Interviewer: The target is a carrier domain-containing protein: MSTIRELLTELTGTSEYAEKLSDDTDLAASGIDSGDLVRLILLVERHTGVEITAQDMEKLSTIADYERFLADRAGSAPQPGSA

The starting antibody Fv, numbered sequentially along each chain, is: VH: QVQLVQSGAEVKKPGASVKVSCKASGYTFTHYWLHWVRQAPGQGLEWMGNIGINSGRTNYAEKFKNRVTMTRDTSISTAYMELSRLRSDDTAVYYCARLEPLSEAAYWGQGTLVTVSS VL: DIVMTQSPLSLPVTPGEPASISCRSSQNLVFSSGINLLEWYLQKPGQSPQLLIYKASNRASGVPDRFSGSGSGTDFTLKISRVEAEDVGVYYCFQGLELPDTFGQGTKVEIK

Here is the predicted structure of the unmutated complex.
């Protein structure tokens, strides 16, 4: 389970929702309200240490967007288990 | 290689303030939160707060909320922690750290000893 | 605040023998996904803390396999299968799940 799917599971309390979403589904259109999307942003920051700005949020619509964003931020830790 | 290099040791009198700096290199400074942690002599680690480097947003531990200010200067990749109205029990080593709870990445500065004595 | 309680607080060991350190949290550190957000740090004498274990059981890069972490929920253990002289220092458990971030009191491991 990817980092974003793990955080979605934490946010929703169940893995069913996170497991059923495709990587390319727009999260705002998937039944997650704007409050949950804000909570997701905060969970990502808390658990990755990465800061997400308002400008970044404009580019973060799908699980794939978040995964790419986090992968791009992973500078000196290139291995899969540590990136 | 990620490095966090802190300013040198300080000696202060009670009632004064201290401002410790932490210069980052080896990564994009504005992409990450930075934490401040202190350690009194012979004691454990105590989290003081953190700062989102781009936004300047902060979270402070309640114990320090009225006396601590965390700032940064992105033009020189440097974070600051200022503690005011110093008391003798503020004598400690102060660390900056970049922490990622879901991964193996944890980078700590070398520490800055602040001694508060009459 | 999540309180992290370590035991023992002092652990004298003989080189070559095993060591075990317990950490208990006042709140569940497990995500619904089953991931435990618990880290172990070692602070060697005169040094900054260094990460040993993340997500309760994953060794950080460069950490010898004599170190292992286990546990779930509120009850976690760090084990050193054969203590070496370079392993002396203070071990801390840490949670970053909820603000404020908190550390255990530390367990001082020393050669007896």
């Amino acid at each position: 389970m990817s980092t974003i799917r793990e955080l979605l599971t934490e946010l929703t309390g169940t893995s069913e929702y996170a497991e059923k979403l495709s990587d390319d589904t727009d999260l705002a259109a998937s039944g997650i309200d704007s409050g949950d999307l804000v909570r997701l942003i905060l969970l990502v920051e808390r658990h990755t240490g990465v800061e997400i700005t308002a400008q970044d949020m404009e580019k973060l619509s799908t699980i794939a967007d978040y995964e790419r964003f986090l992968a791009d931020r992973a500078g000196s830790a290139p291995q899969p288990g540590s990136a | 290689q990620v490095q966090l290099v802190q300013s040198g040791a300080e000696v202060k009198k009670p009632g004064a303030s201290v401002k410790v700096s932490c210069k980052a290199s080896g990564y994009t400074f504005t992409h990450y939160w930075l934490h401040w942690v202190r350690q009194a002599p012979g004691q454990g680690l105590e989290w003081m707060g953190n700062i989102g480097i781009n936004s300047g947003r902060t979270n402070y531990a309640e114990k320090f909320k009225n006396r601590v200010t965390m700032t940064r200067d992105t033009s020189i990749s440097t974070a600051y922690m200022e503690l005011s109205r110093l008391r003798s029990d503020d004598t400690a080593v102060y660390y900056c750290a970049r922490l990622e709870p879901l991964s193996e990445a944890a980078y700590w500065g070398q520490g800055t000893l602040v001694t508060v004595s009459s | 605040d999540i309180v992290m309680t370590q035991s023992p607080l002092s652990l004298p060991v003989t080189p070559g023998e095993p060591a075990s350190i317990s950490c208990r949290s006042s709140q569940n550190l497990v995500f619904s996904s089953g991931i435990n957000l618990l880290e172990w740090y070692l602070q060697k004498p005169g040094q900054s803390p260094q990460l040993l274990i993340y997500k309760a059981s994953n060794r950080a890069s460069g950490v010898p396999d004599r170190f292992s972490g286990s546990g779930s929920g509120t009850d976690f253990t760090l084990k050193i299968s054969r203590v070496e002289a370079e392993d002396v220092g203070v071990y801390y458990c840490f949670q970053g799940l909820e603000l404020p971030d908190t550390f255990g009191q530390g367990t001082k491991v020393e050669i007896k």

Designer: Every structure and outcome here is a model's prediction, not an experimental finding.

Interviewer: What happens with leucine in place of VH Arg57, in CDR-H2?

Designer: That variant is inferior by the score. The arginine forms salt bridges with target Glu45 and Glu51, whereas leucine, shorter and uncharged, finds no lasting contact. VL Ser32 and Ser33 also lose some packing. This acidic patch seems to favor a positive partner.

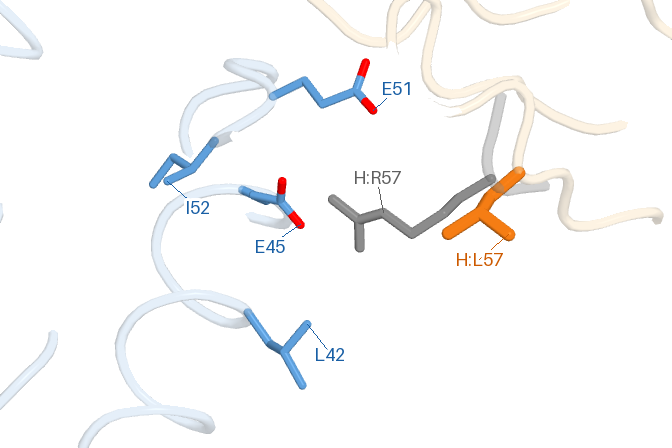
Leucine (orange) in place of VH Arg57 (gray), with target Glu45 and Glu51 (blue). Dashes in these pictures mark polar contacts in a single prediction; the discussion ignores those that don't recur across predictions.

Interviewer: And leucine in place of VH Trp33, in CDR-H1?

Designer: It comes out far behind in the prediction. Tryptophan lies against target Glu45 and Glu51 while its backbone hydrogen-bonds to that of target Gly49. With leucine, the antibody cannot be placed reliably, suggesting that the broad ring helps seat this loop.

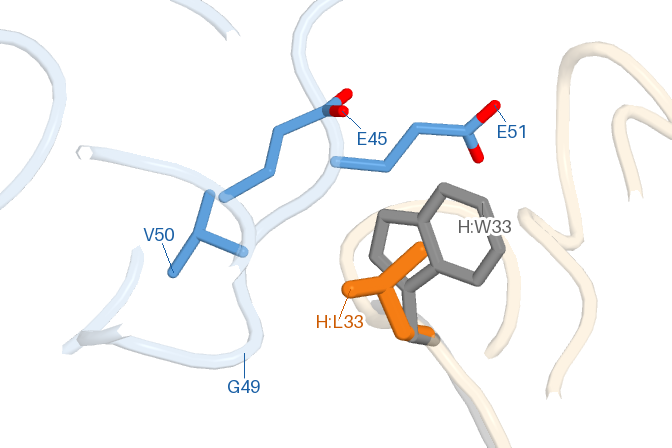
Leucine in place of VH Trp33, with target Glu45, Gly49 and Glu51.

Interviewer: What about valine in place of VL Asp101, in CDR-L3?

Designer: It is about level with the parent sequence, the best design so far, and is not kept. The salt bridge to target Arg46 disappears, as do hydrogen bonds to that arginine from the backbones of VL Gly96 and Glu98. These interactions appear dispensable here.

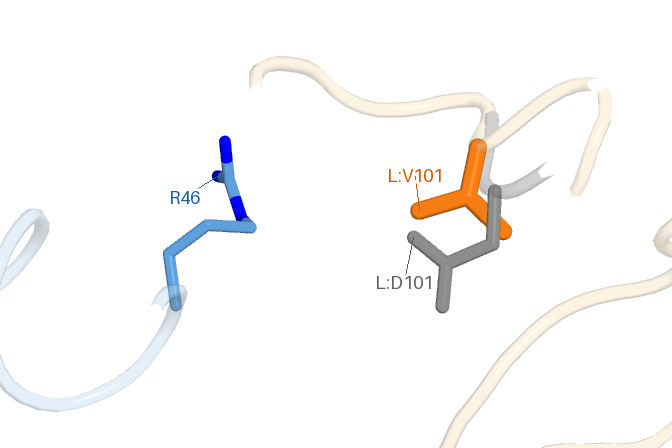
Valine in place of VL Asp101, with target Arg46.

Interviewer: Suppose VH has tyrosine in place of His31 and arginine in place of Gly52?

Designer: The pair is far inferior by the score, with no dependable binding arrangement. His31 hydrogen-bonds to target Arg73 and the backbone of target Glu51, which Gly52 only grazes. Arginine may be too bulky for glycine's spot, but either change could be responsible.

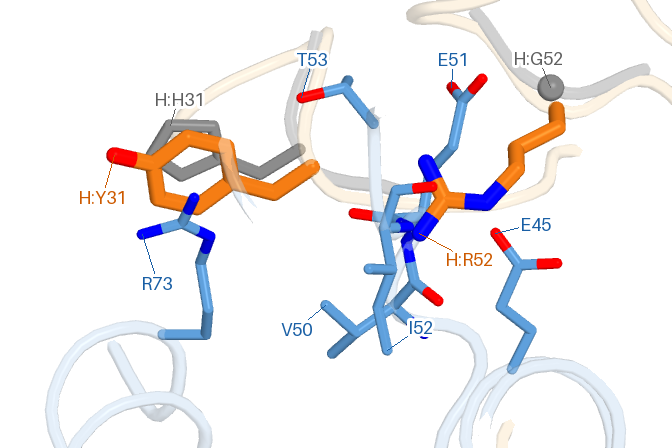
VH Tyr31 and Arg52 overlaid on the parent sequence's pose, with target Glu51 and Arg73.

Interviewer: How does isoleucine in place of VH Glu100, in CDR-H3, fare?

Designer: The prediction hardly moves, so glutamate stays. Both residues rest against target Thr48, suggesting that this contact needs no charge. Elsewhere, VL Ser32 trades packing for a hydrogen bond at target Thr9, and VL Glu98 loses its bond to target Arg46.

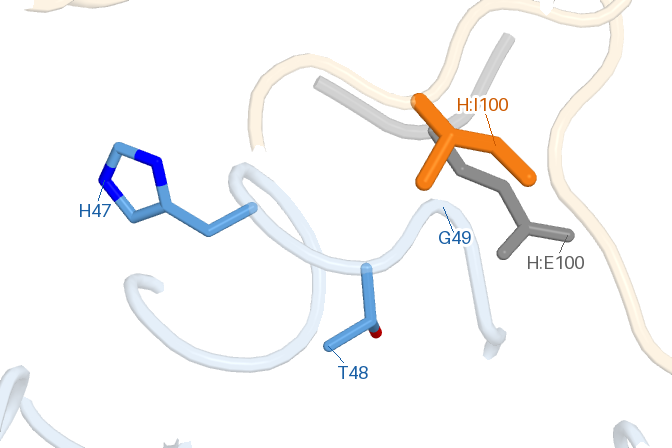
Isoleucine in place of VH Glu100, with target His47, Thr48 and Gly49.

Interviewer: And in VL, proline in place of Leu99 with histidine in place of Asp101?

Designer: This variant falls far behind in the prediction. Leucine packs against target Arg46 and aspartate pairs with its charge, but the altered complex is too uncertain to read. Since valine is tolerated at VL position 101, losing the salt bridge seems an insufficient explanation. Proline may distort the loop, or histidine may fit poorly.

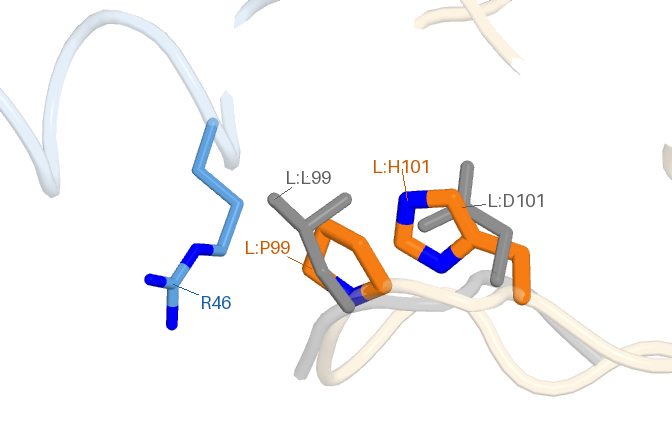
Proline and histidine in place of VL Leu99 and Asp101, with target Arg46.

Interviewer: What does arginine in place of VH Tyr107 do?

Designer: By the score, it is inferior. Neither residue keeps in contact with the target from this end of CDR-H3. VL Ser32, Ser33 and Glu98 lose contacts, but nothing local explains why.

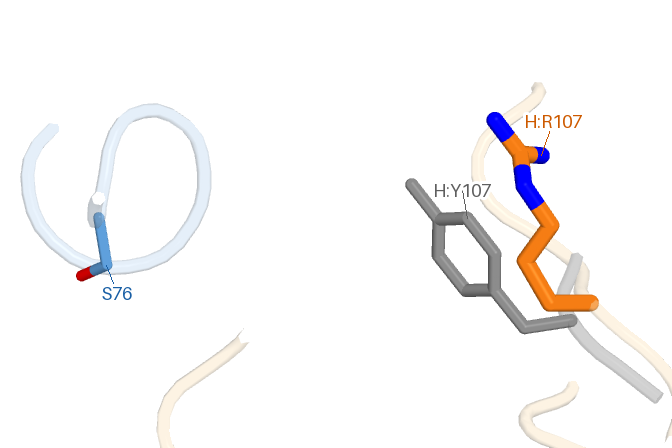
Arginine in place of VH Tyr107, with target Ser76.

Interviewer: And phenylalanine in place of VH Tyr32?

Designer: It comes out ahead in the prediction and joins the parent sequence. Tyrosine packs against target Val50 and hydrogen-bonds to the backbone of target Arg73. Phenylalanine, lacking the hydroxyl, gives up that bond and packs against both residues. A plain aromatic ring may settle better against valine and the nonpolar stretch of arginine.

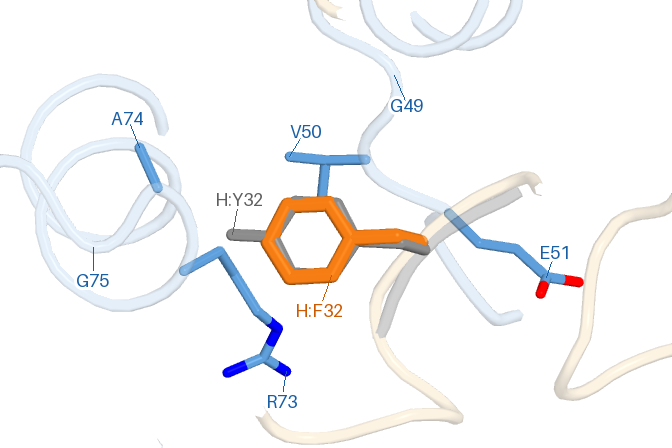
Phenylalanine in place of VH Tyr32, with target Val50 and Arg73.

Interviewer: What about tyrosine in place of VH Trp33, with lysine in place of VH Asn54?

Designer: Together they are inferior by the score. Tyrosine keeps tryptophan's contacts, adding a hydrogen bond to target Glu45 and packing against target Val50. Lysine, like asparagine, touches target Thr53 and bonds through its backbone to target Glu51. However, VH Arg57 loses its salt bridge to that glutamate, which may outweigh the gains. Neither change can be blamed alone.

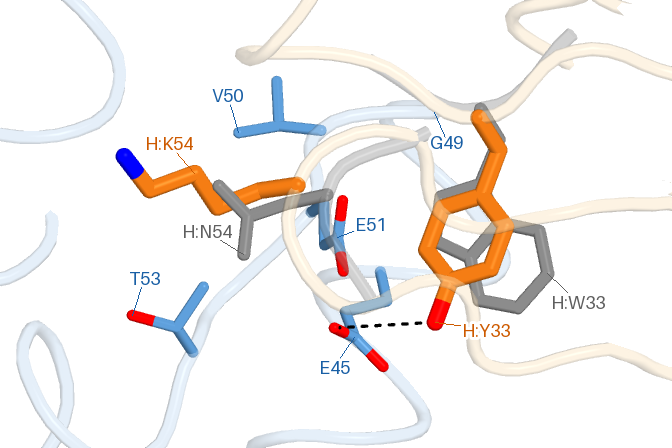
Tyrosine and lysine in place of VH Trp33 and Asn54, with target Glu45, Val50, Glu51 and Thr53.

Interviewer: And serine in place of VH Asn54, with aspartate in place of VH Pro101?

Designer: This variant is superior by the score, and both changes carry forward. Serine keeps the backbone bond to target Glu51 but lets go of target Thr53. Where proline only packs against target His47, aspartate also hydrogen-bonds to it, including backbone to backbone. Aspartate offers a carboxylate and the backbone NH that proline lacks, a plausible advantage, though its effect is not separated from serine's.

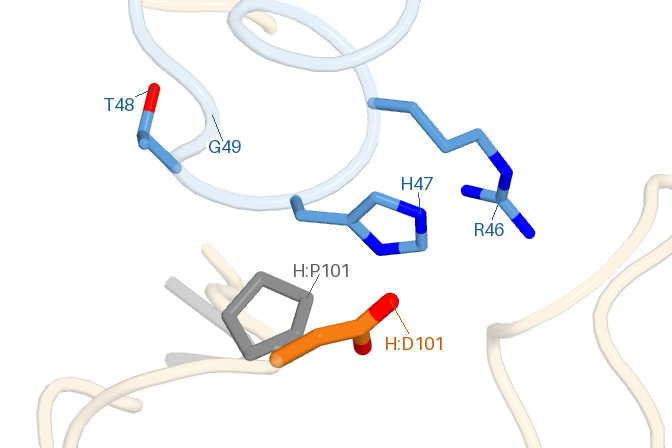
Aspartate in place of VH Pro101, with target Arg46, His47 and Thr48.

Interviewer: What follows from serine in place of VH Glu100?

Designer: The prediction puts it ahead, so it is kept. Serine still rests against target Thr48 and adds a hydrogen bond to the backbone of target His47, while VL Ser32 gains packing against target Thr9. Isoleucine also removes the charge, without benefit in an earlier parent sequence, so serine's small size and new bond are likelier explanations.

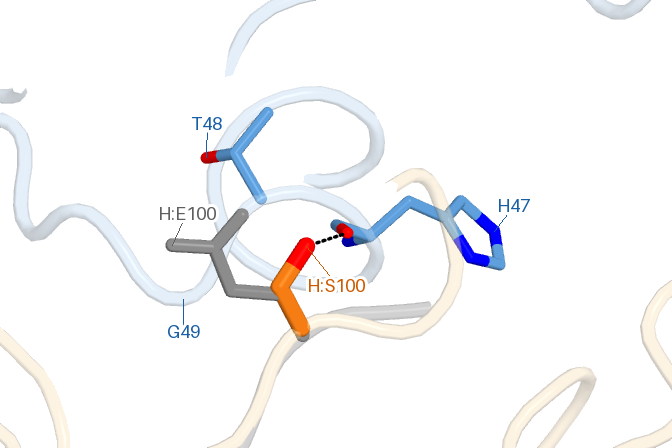
Serine in place of VH Glu100, with target His47 and Thr48.

Interviewer: In VL, what about serine in place of Gly96 and tyrosine in place of Leu97?

Designer: The pair is superior by the score and enters the parent sequence. Serine preserves glycine's backbone bond to target Arg46. Leucine only brushes target Arg46 and His47, whereas tyrosine hydrogen-bonds to target Glu10 and, through its backbone, to target Arg46. Its reach and polar tip may explain the gain, although serine could contribute.

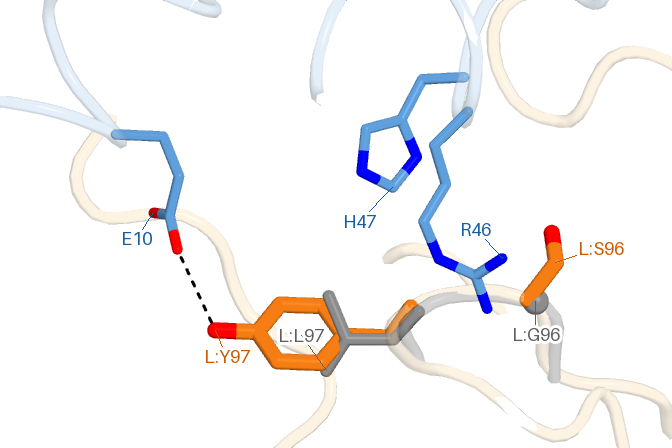
Serine and tyrosine in place of VL Gly96 and Leu97, with target Glu10, Arg46 and His47.

Interviewer: And in VH, methionine in place of Arg57 with proline in place of Leu99?

Designer: That comes out far behind in the prediction. Methionine cannot replace the salt bridges to target Glu45 and Glu51, and proline loses leucine's faint touch on target Thr48 and Gly49. The antibody shifts: VH Leu102 and VL Phe31 gain packing, but VH Ser100 and Asp101 lose their bonds to the backbone of target His47. Lost charge and a constrained CDR-H3 may both matter.

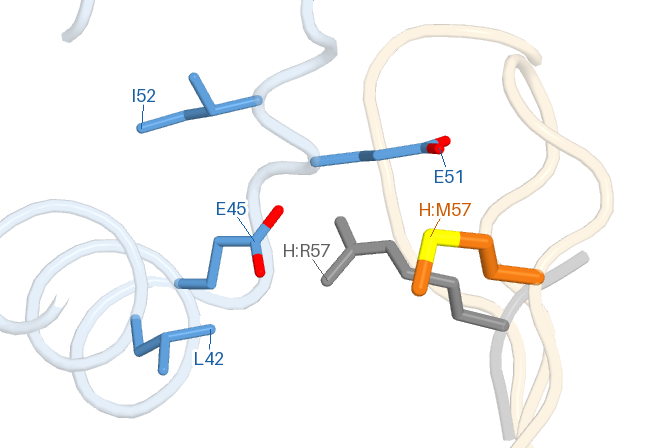
Methionine in place of VH Arg57, with target Glu45 and Glu51.

Interviewer: How about alanine in place of VH Gly52, with tyrosine in place of VH Arg57?

Designer: By the score it is far inferior, and no trustworthy pose emerges. Tyrosine lacks arginine's charge for target Glu45 and Glu51, and even alanine might crowd glycine's spot beside the latter. Their effects cannot be told apart.

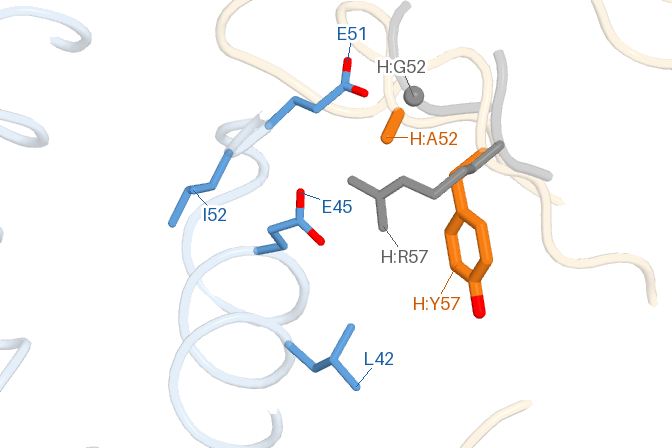
VH Ala52 and Tyr57 overlaid on the parent sequence's pose, with target Glu45 and Glu51.

Interviewer: What does leucine in place of VL Glu98 do?

Designer: It roughly ties with the parent sequence, which stays as it is. Either residue hydrogen-bonds to target Arg46 through its backbone, so the side chain probably matters little.

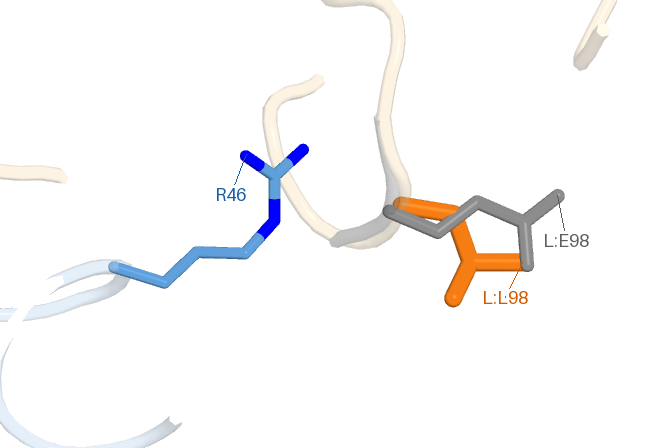
Leucine in place of VL Glu98, with target Arg46.

Interviewer: And isoleucine in place of VH Phe32, with valine in place of VH Ser54?

Designer: They land far behind in the prediction. Isoleucine merely skims the target, losing the ring's packing against target Val50 and Arg73. Valine keeps the backbone bond to target Glu51 and adds contact with target Thr53. Meanwhile, VH Arg57 loses its salt bridge to target Glu51, and VL Glu98 its bond to target Arg46. The missing ring is a plausible cause, but valine may share the blame.

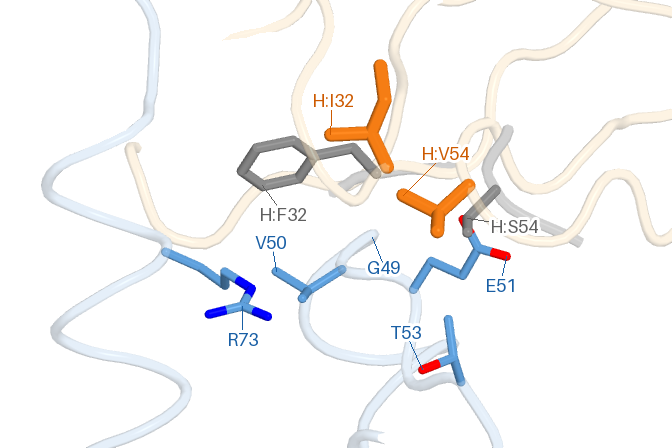
Isoleucine and valine in place of VH Phe32 and Ser54, with target Val50, Glu51, Thr53 and Arg73.

Interviewer: What about isoleucine in place of VH Tyr27?

Designer: It is far inferior by the score. Tyrosine only grazes target Pro78, and isoleucine makes no persistent contact. VH His31 gains a bond to target Arg73, while VL Ser32 loses packing against target Thr9. These small differences do not explain the drop; perhaps the ring supports the shape of CDR-H1.

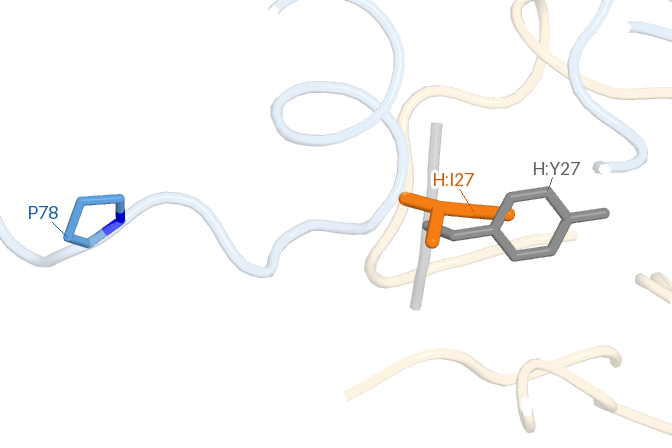
Isoleucine in place of VH Tyr27, with target Pro78.

Interviewer: Which design is best overall?

Designer: The one carrying VH Phe32, Ser54, Ser100 and Asp101 with VL Ser96 and Tyr97. It comes out far ahead of the start, with a confidently predicted interface: VH: QVQLVQSGAEVKKPGASVKVSCKASGYTFTHFWLHWVRQAPGQGLEWMGNIGISSGRTNYAEKFKNRVTMTRDTSISTAYMELSRLRSDDTAVYYCARLSDLSEAAYWGQGTLVTVSS VL: DIVMTQSPLSLPVTPGEPASISCRSSQNLVFSSGINLLEWYLQKPGQSPQLLIYKASNRASGVPDRFSGSGSGTDFTLKISRVEAEDVGVYYCFQSYELPDTFGQGTKVEIK

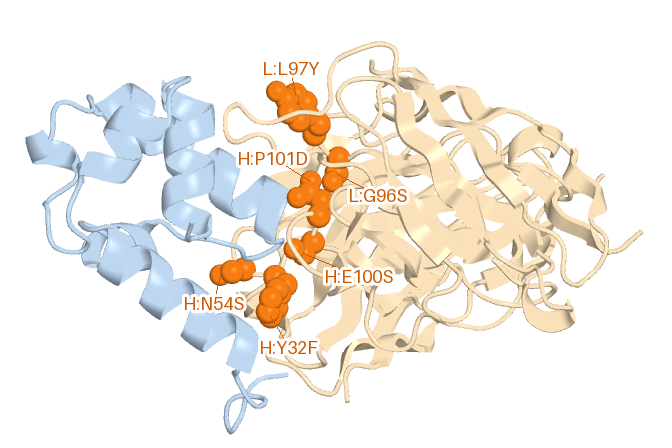
The final complex, with the target pale blue, the antibody pale orange and the changed side chains as orange spheres.

Interviewer: So what does this target want from a binder?

Designer: The predictions favor a grip centered on target Glu45 through Glu51. Those glutamates suit a positive charge at VH Arg57 and a broad ring at VH Trp33, while target Val50 and Arg73 suit the plain aromatic VH Phe32. Around target His47, small hydrogen-bonding residues are favored: VH Ser100 and probably VH Asp101. VL Tyr97, favored together with VL Ser96, reaches target Glu10 with a polar ring. The negative charges at VL Glu98 and Asp101 each appear optional.

The predictions disfavor removing the charge of VH Arg57, swapping the rings at VH positions 27, 33 and probably 32 for aliphatic side chains, and putting arginine at VH position 107. Enlarging VH Gly52 or placing proline at position 99 of either chain also looks risky, though that evidence comes only from paired changes.